A phenylalanine on a helix of the target, flanked along the chain by a glutamate and a lysine, gives this site both an aromatic surface and charges for a binder to meet. The target is a NifU C-terminal domain-containing protein of the NIF iron-sulfur cluster assembly system, from Hyphomicrobiales. The binder is a nanobody, numbered sequentially along its chain. All structures and binding outcomes here are computed predictions, not assay results.

The target reads: MRQDQTFSKPASESERARIIAETLEALREKFRADGGDIALVSIDGPRVKVRLAGACVGCGAANETLGFVRKQLSLALGGGPVSVIPALDAEPA

The starting nanobody reads: QVKLEESGGGLVQAGRSLRLSCAASEHLSLYLRVGWFRQAPGKERESVAVINNADGSISYADSVKGRFTISRDNAKKTLYLQMNSLKPEDTAVYYCAALGLLKREFTSWGQGTQVTVSS

In silico complex, binder last:
């Protein structure tokens, strides 16, 4: 059977934020299995800021990984607009 | 770590078909890339077919384009390789592999399944 999950669009901004947080939380187990982590930093309209931690965060794979996260969020939000932005290292946690 | 187990290999006459399966312990859609690799005796392991889960694209080695098809059944946690029009040059051990979200190279591998194509 093909993975054919499509979700309903959220009814409110608070439901949208909950879905985003829950989706990222579900992904944390997979990031931790690879020796890293992902954390939600903020949501600003369609822009979801995340912090990645791990052994290869600074190498060239980070953009592809963020694209994967964007795709998972988009699916969970019923295809609504979403972008994933990495948190800058200019300020500690 | 995902556990991967290949099956479906065997001895087959040139021109015939085989379908390989790779059973996974978790959903393969949760990995950045998943794919099939092969290694013939005395040769380096080479990529055969890879699904990129970040953008949905699929890449094939030139030597198998038009003959092999990769597919995934996420509900069954299974990756497939349909191999048509097999040639003796396709003889190899075939491996299923997965690339984690923070890895630069494939680190999750099955034990492999032998495909032998007789002329």
């Amino acid at each position: 059977m093909r993975q054919d999950q499509t979700f309903s669009k959220p009814a409110s901004e608070s439901e949208r934020a909950r879905i985003i947080a829950e989706t990222l939380e579900a992904l944390r187990e997979k990031f931790r299995a690879d020796g890293g982590d992902i954390a939600l930093v903020s949501i600003d309209g369609p822009r979801v800021k995340v912090r990645l931690a791990g052994a290869c965060v600074g190498c060239g794979a980070a953009n592809e990984t963020l694209g994967f996260v964007r795709k998972q969020l988009s699916l969970a939000l019923g295809g609504g607009p979403v972008s994933v932005i990495p948190a800058l290292d200019a300020e500690p946690a | 770590q995902v556990k991967l187990e290949e099956s479906g290999g065997g001895l087959v006459q040139a021109g015939r078909s085989l379908r390989l399966s790779c059973a996974a312990s978790e959903h393969l859609s949760l990995y950045l890339r998943v794919g099939w690799f092969r290694q013939a005796p005395g040769k380096e392991r080479e990529s055969v077919a890879v699904i990129n889960n970040a953008d949905g694209s699929i890449s094939y080695a030139d030597s198998v384009k038009g003959r092999f098809t990769i597919s995934r059944d996420n509900a069954k946690k299974t990756l497939y390789l349909q191999m048509n029009s097999l040639k003796p040059e396709d003889t190899a051990v075939y491996y299923c592999a997965a690339l984690g979200l923070l890895k630069r190279e494939f680190t999750s591998w099955g034990q492999g399944t032998q495909v032998t194509v007789s002329s």

Each mutant is built on the working design, the best so far, and compared with it. Edits always refer to the binder.

## Positions 32, 53, 101 and 102

Is binding impaired by p.Leu32Ile in CDR1, p.Asn53Gly in CDR2, and p.Leu101Glu and p.Leu102Tyr in CDR3? Yes, it is predicted to be severely impaired, and no reliable pose emerges. The original residues cover the target's Phe31 and Phe68, among other neighbors. Putting glutamate against those rings and near the target's Asp34 may be costly, but no single edit can be blamed.

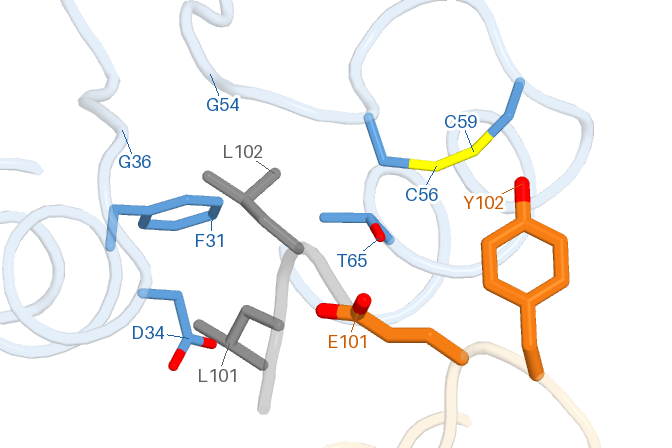
Edits p.Leu102Tyr and p.Leu101Glu are laid onto the earlier pose near Phe31, Asp34 and Thr65, with old side chains gray, new ones orange and target residues blue. Dashes in these pictures mark polar contacts in a single prediction; a bond that most other predictions lack is treated as absent in the text.

## Isoleucine at 102

What's the binding verdict on p.Leu102Ile? Unfavorable: predicted binding is weaker. Isoleucine keeps leucine's contacts with the target's Phe31, Asp34 and Gly36 and adds Gly54 and Ala55. The binder's Arg104 leaves the target's Cys56 and Cys59 for a salt bridge with Glu64. These shifts do not clearly explain the decline.

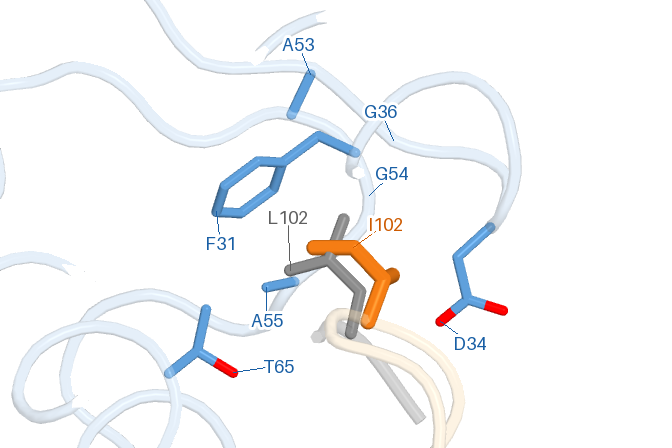
Edit p.Leu102Ile is shown with the target's Phe31, Asp34, Gly36 and Gly54.

## Glycine at 102

Can p.Leu102Gly be regarded as beneficial for engaging the target? No, it is predicted to be highly detrimental, and the complex cannot be modelled with confidence. Glycine removes the side chain lying against the target's Phe31 and Gly36 and makes CDR3 more flexible, which suggests that this spot needs filling.

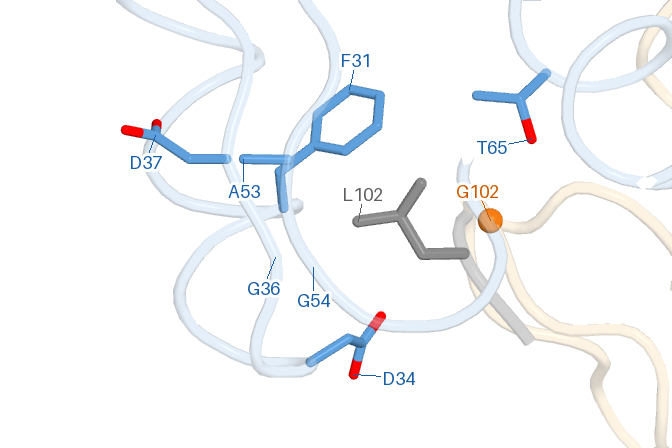
Edit p.Leu102Gly is shown with the target's Phe31, Asp34 and Gly36.

## Aspartate at 56

Does p.Gly56Asp in CDR2 impair binding? Not at all; predicted binding is enhanced. Glycine only grazes the target's Lys71, whereas aspartate forms a salt bridge with it, and the binder's Asn53 gains a backbone hydrogen bond to the same lysine. The charge pairing probably explains the gain. This mutant becomes the working design.

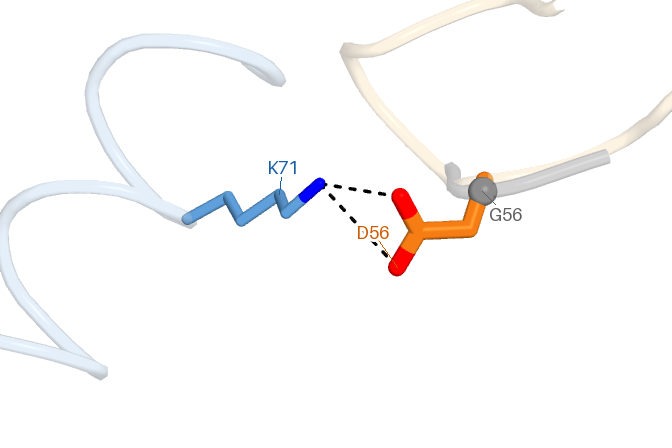
Edit p.Gly56Asp is shown with the target's Lys71.

## Positions 52 and 99

What's the verdict on p.Asn52Ser in CDR2 with p.Leu99Lys in CDR3? Favorable: computed binding is stronger. Serine keeps asparagine's hydrogen bond to the target's Glu64, while the binder's Arg33 and Ala54 gain contact with Glu64 and Gly67, respectively. The smaller side chain may let the helix sit closer. Neither residue at 99 touches the target steadily, but the credit cannot be divided. Both edits are kept.

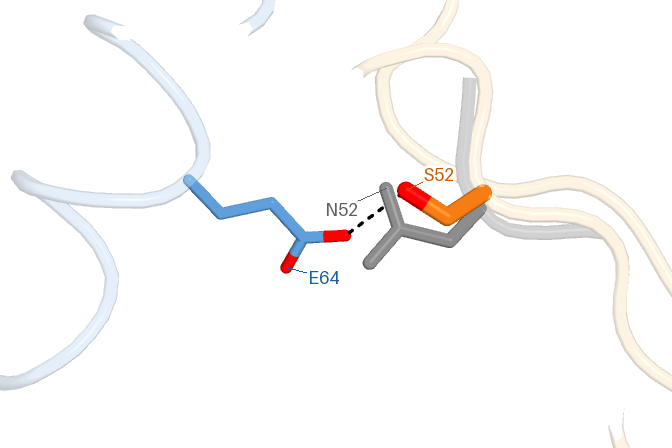
Edit p.Asn52Ser is shown with the target's Glu64.

## Positions 29 and 101

Are p.Ser29Tyr in CDR1 and p.Leu101Pro beneficial together? No, they are predicted to be inconsequential. Where serine only brushes the target's Phe68, tyrosine hydrogen-bonds to Gln5 and makes a backbone hydrogen bond with Gln72. Proline still covers the target's Phe31 and Phe68 but, lacking an amide hydrogen, loses the backbone bond to Asp34. The binder's Tyr31 also loses a hydrogen bond to the target's Lys30. Gains and losses may cancel, and neither edit is kept.

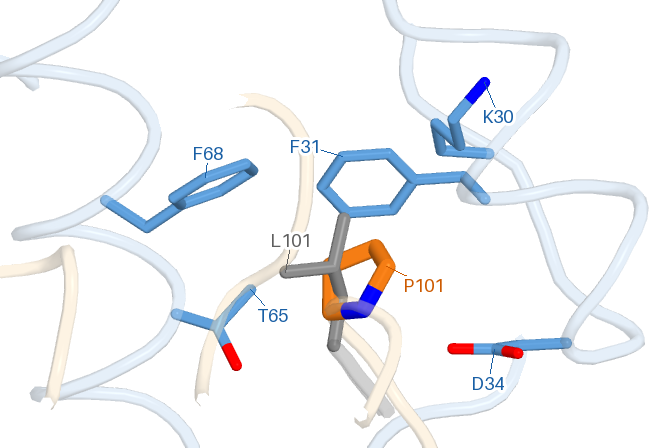
Edit p.Leu101Pro is shown with the target's Phe31, Asp34, Thr65 and Phe68.

## Positions 29 and 101 to 103

Is binding impaired by combining p.Ser29Tyr, p.Leu101Pro, p.Leu102Ile and p.Lys103Arg? No, it is predicted to be enhanced. Tyr29 again bonds with the target's Gln72, Pro101 now rests against Asp34 as well as both phenylalanines, and Ile102 reaches Gly54. Arg103 in CDR3 adds a backbone hydrogen bond to Asp34, which lysine merely leans on. Since isoleucine alone fares worse, the effect seems to depend on context. All four edits enter the working design.

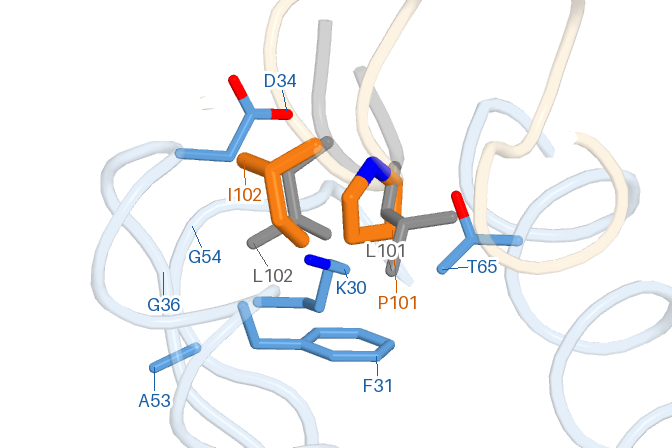
Edits p.Leu102Ile and p.Leu101Pro are shown with the target's Phe31, Asp34, Gly36 and Gly54.

## Positions 29 and 102

What's the verdict on p.Tyr29Phe with p.Ile102Leu? Unfavorable: modelled binding weakens. Phenylalanine keeps the backbone bond with the target's Gln72, but leucine no longer reaches Gly54, and the binder's Pro101 slips off Asp34. Isoleucine may fit better beside proline, though the missing tyrosine hydroxyl could also matter.

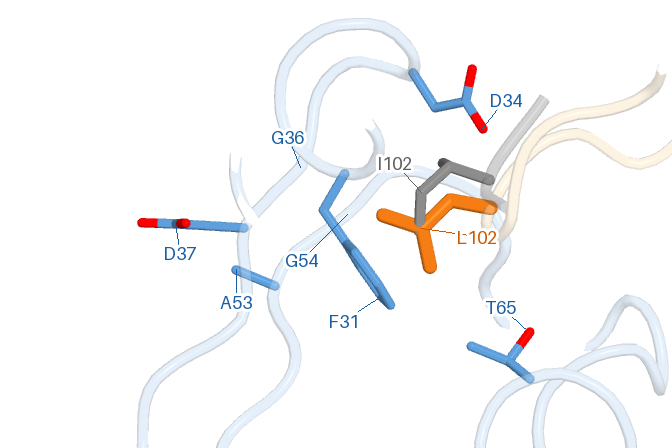
Edit p.Ile102Leu is shown with the target's Phe31, Asp34, Gly36 and Gly54.

## Methionine at 30

Does p.Leu30Met in CDR1 benefit engagement? No, it is computed to make little difference. Both side chains lie against the target's Lys30, whose hydrocarbon stem apparently accepts either nonpolar partner. Leucine stays.

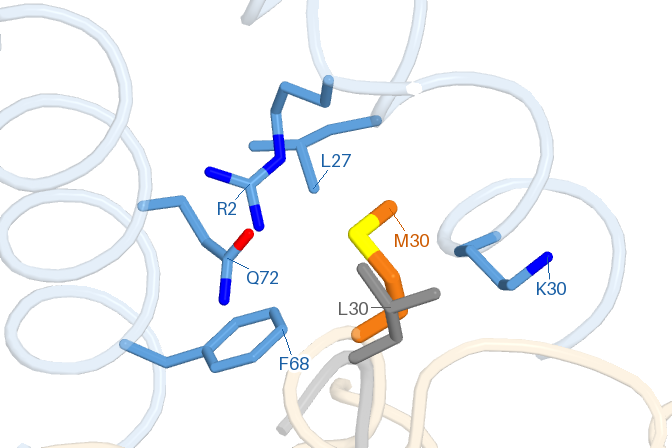
Edit p.Leu30Met is shown with the target's Leu27, Lys30 and Phe68.

## Positions 31 and 32

Do p.Tyr31Glu and p.Leu32His in CDR1 impair binding? Yes, the predicted loss is large. Glutamate trades tyrosine's packing and hydrogen bond with the target's Lys30 for a salt bridge. Histidine touches the target's Glu64 and Phe68 as leucine does, but the binder's Arg33, Ser52 and Ala54 all lose contacts with Glu64. The new charge pair apparently cannot repay that disruption.

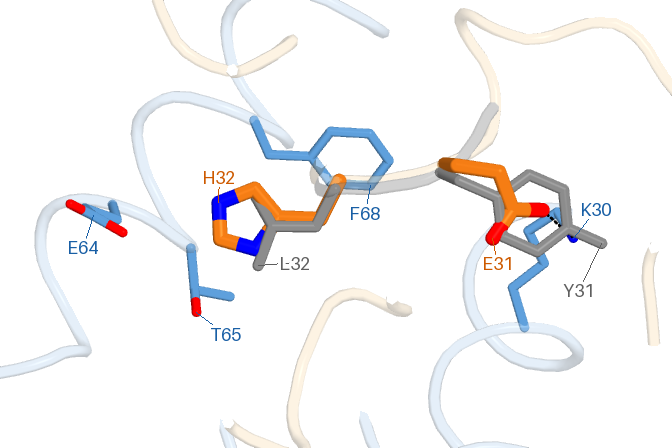
Edits p.Leu32His and p.Tyr31Glu are shown with the target's Lys30, Glu64 and Phe68.

## Positions 31, 52, 54 and 101

What's the verdict on p.Tyr31Leu, p.Ser52His, p.Ala54Asp and p.Pro101Met? Strongly unfavorable: predicted binding is much weaker. Leu31 gives up the target's Lys30, and His52 loses the hydrogen bond to Glu64. In CDR2, Asp54 keeps alanine's contacts but brings a negative charge close to that glutamate. Met101 still covers both target phenylalanines, while the binder's Ile102 leaves Gly36. Any of these changes could contribute.

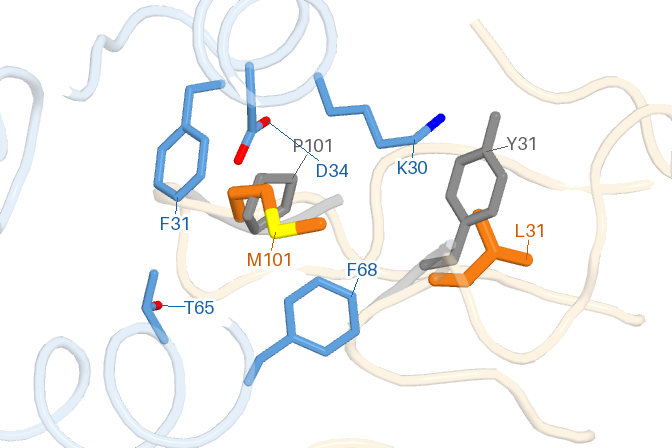
Edits p.Pro101Met and p.Tyr31Leu are shown with the target's Lys30, Phe31 and Phe68.

## Positions 31 and 101

Can p.Tyr31Ala with p.Pro101Ile be called beneficial? No, the pair is predicted to be very detrimental. Alanine is too short to replace tyrosine against the target's Lys30. Ile101 reaches that lysine and restores a backbone bond to Asp34, but the binder's Ile102 again leaves Gly36. Tyr31 looks valuable, although it is never changed alone.

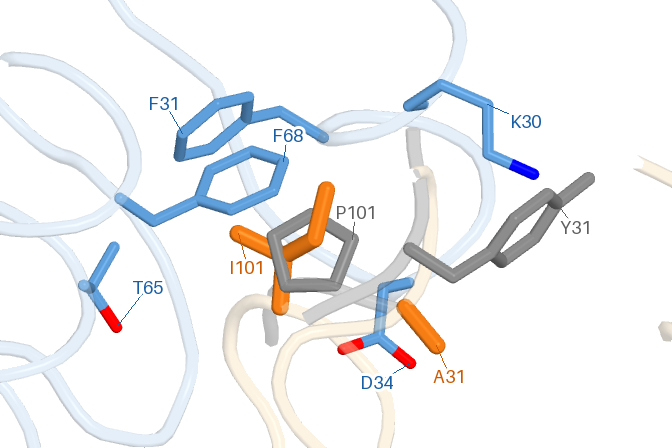
Edits p.Pro101Ile and p.Tyr31Ala are shown with the target's Lys30, Phe31 and Asp34.

## Serine at 53

Is binding impaired by p.Asn53Ser? No, it is predicted to be preserved. Asparagine by now only skims the target's Phe68 and Lys71, and serine settles against Phe68. Either small polar residue seems acceptable here, and asparagine stays.

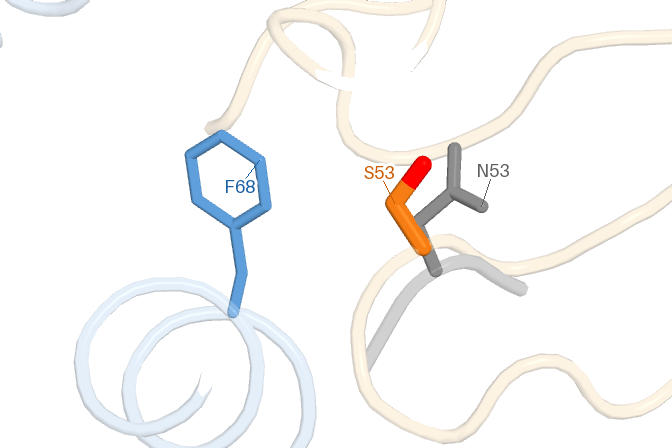
Edit p.Asn53Ser is shown with the target's Phe68.

## Lysine at 101

What's the verdict on p.Pro101Lys? Very unfavorable: predicted binding falls sharply, leaving no dependable pose. Proline nestles against the target's Phe31, Asp34 and Phe68. A flexible, charged side chain probably suits this largely aromatic spot poorly, despite the nearby aspartate.

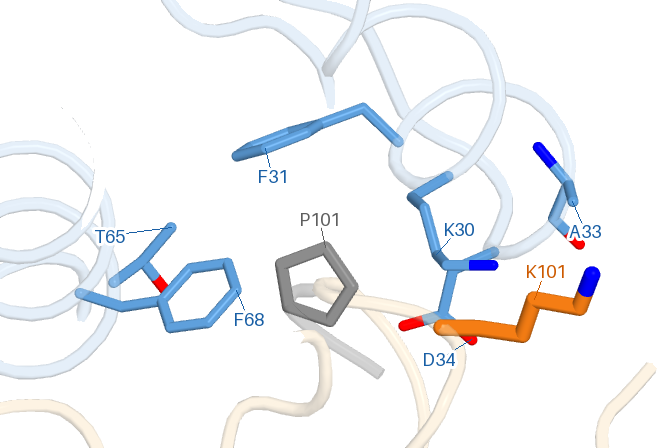
Edit p.Pro101Lys is laid onto the earlier pose near the target's Phe31, Asp34 and Phe68.

## Positions 29, 52, 99 and 102

Are p.Tyr29Ser, p.Ser52Asn, p.Lys99Glu and p.Ile102Leu beneficial as a set? No, they are computed to be detrimental. Ser29 loses the bond with the target's Gln72, and Leu102 loses Gly54. Asn52 still hydrogen-bonds to Glu64, but the binder's Arg33 and Ala54 lose packing on that helix, consistent with serine allowing a closer fit. Position 99 still makes no lasting contact, so the effect of reversing its charge is unclear.

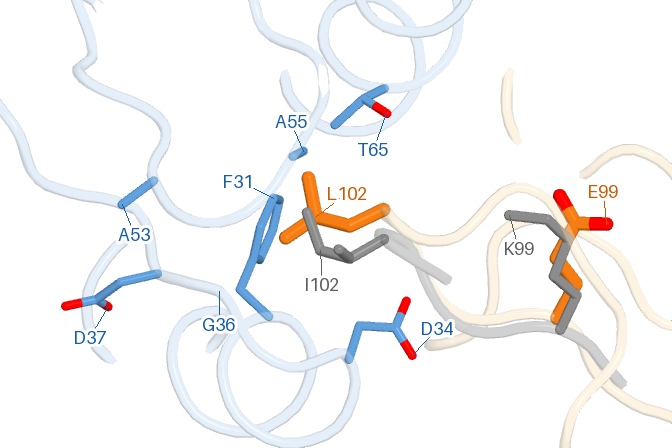
Edits p.Ile102Leu and p.Lys99Glu are shown with the target's Phe31, Asp34 and Gly36.

## Asparagine at 100

Does p.Gly100Asn in CDR3 impair binding? Yes, it is predicted to do so severely. Glycine hardly meets the target's Asp34; asparagine presses against it, and the binder's Pro101 loses its own contact there. The loop may need glycine's small size or backbone freedom.

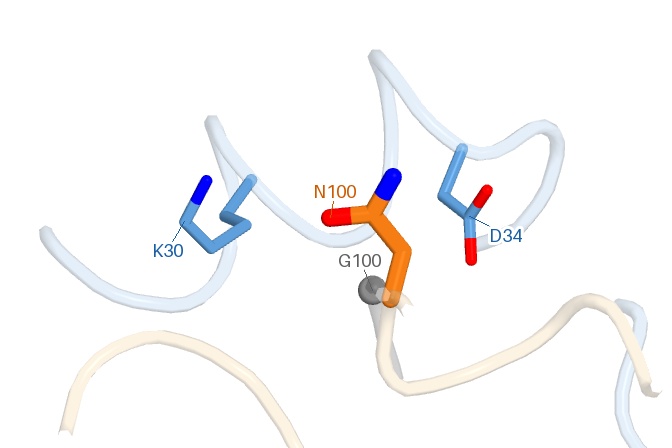
Edit p.Gly100Asn is shown with the target's Lys30 and Asp34.

## What the predictions favor

The best design carries p.Ser29Tyr, p.Asn52Ser, p.Gly56Asp, p.Leu99Lys, p.Leu101Pro, p.Leu102Ile and p.Lys103Arg. It is predicted to bind far better than the starting nanobody, with a confidently modelled interface.

Its sequence reads: QVKLEESGGGLVQAGRSLRLSCAASEHLYLYLRVGWFRQAPGKERESVAVISNADDSISYADSVKGRFTISRDNAKKTLYLQMNSLKPEDTAVYYCAAKGPIRREFTSWGQGTQVTVSS

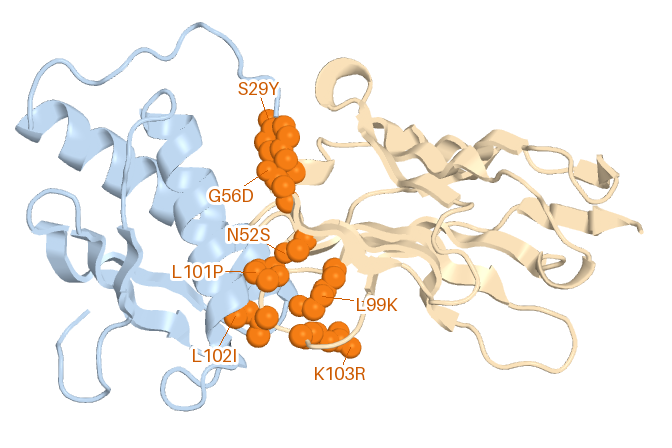
The whole final complex is shown with the target pale blue, the binder pale orange and the side chains that differ from the start as orange spheres.

The predictions favor a nonpolar CDR3 tip over the target's Phe31 and Phe68, with backbone hydrogen bonds to Asp34 and Thr65. The best combination is Pro101, Ile102 and Arg103, preceded by Gly100, and isoleucine is favored only in that edited setting.

Around the target's Glu64, the favored binder offers nonpolar Leu32, positive Arg33, a small hydrogen-bonding Ser52 and a small neutral Ala54. Its acidic Asp56 pairs with the target's Lys71, its Glu26 and Tyr31 hold Lys30, and its Tyr29 meets Gln72. Binder positions 30 and 53 tolerate conservative changes.

The predictions argue against charge at binder position 101, an emptied 102 and an enlarged 100. Less certainly, because these edits come in groups, they also discourage replacing Tyr31 or putting bulk or negative charge beside the target's Glu64.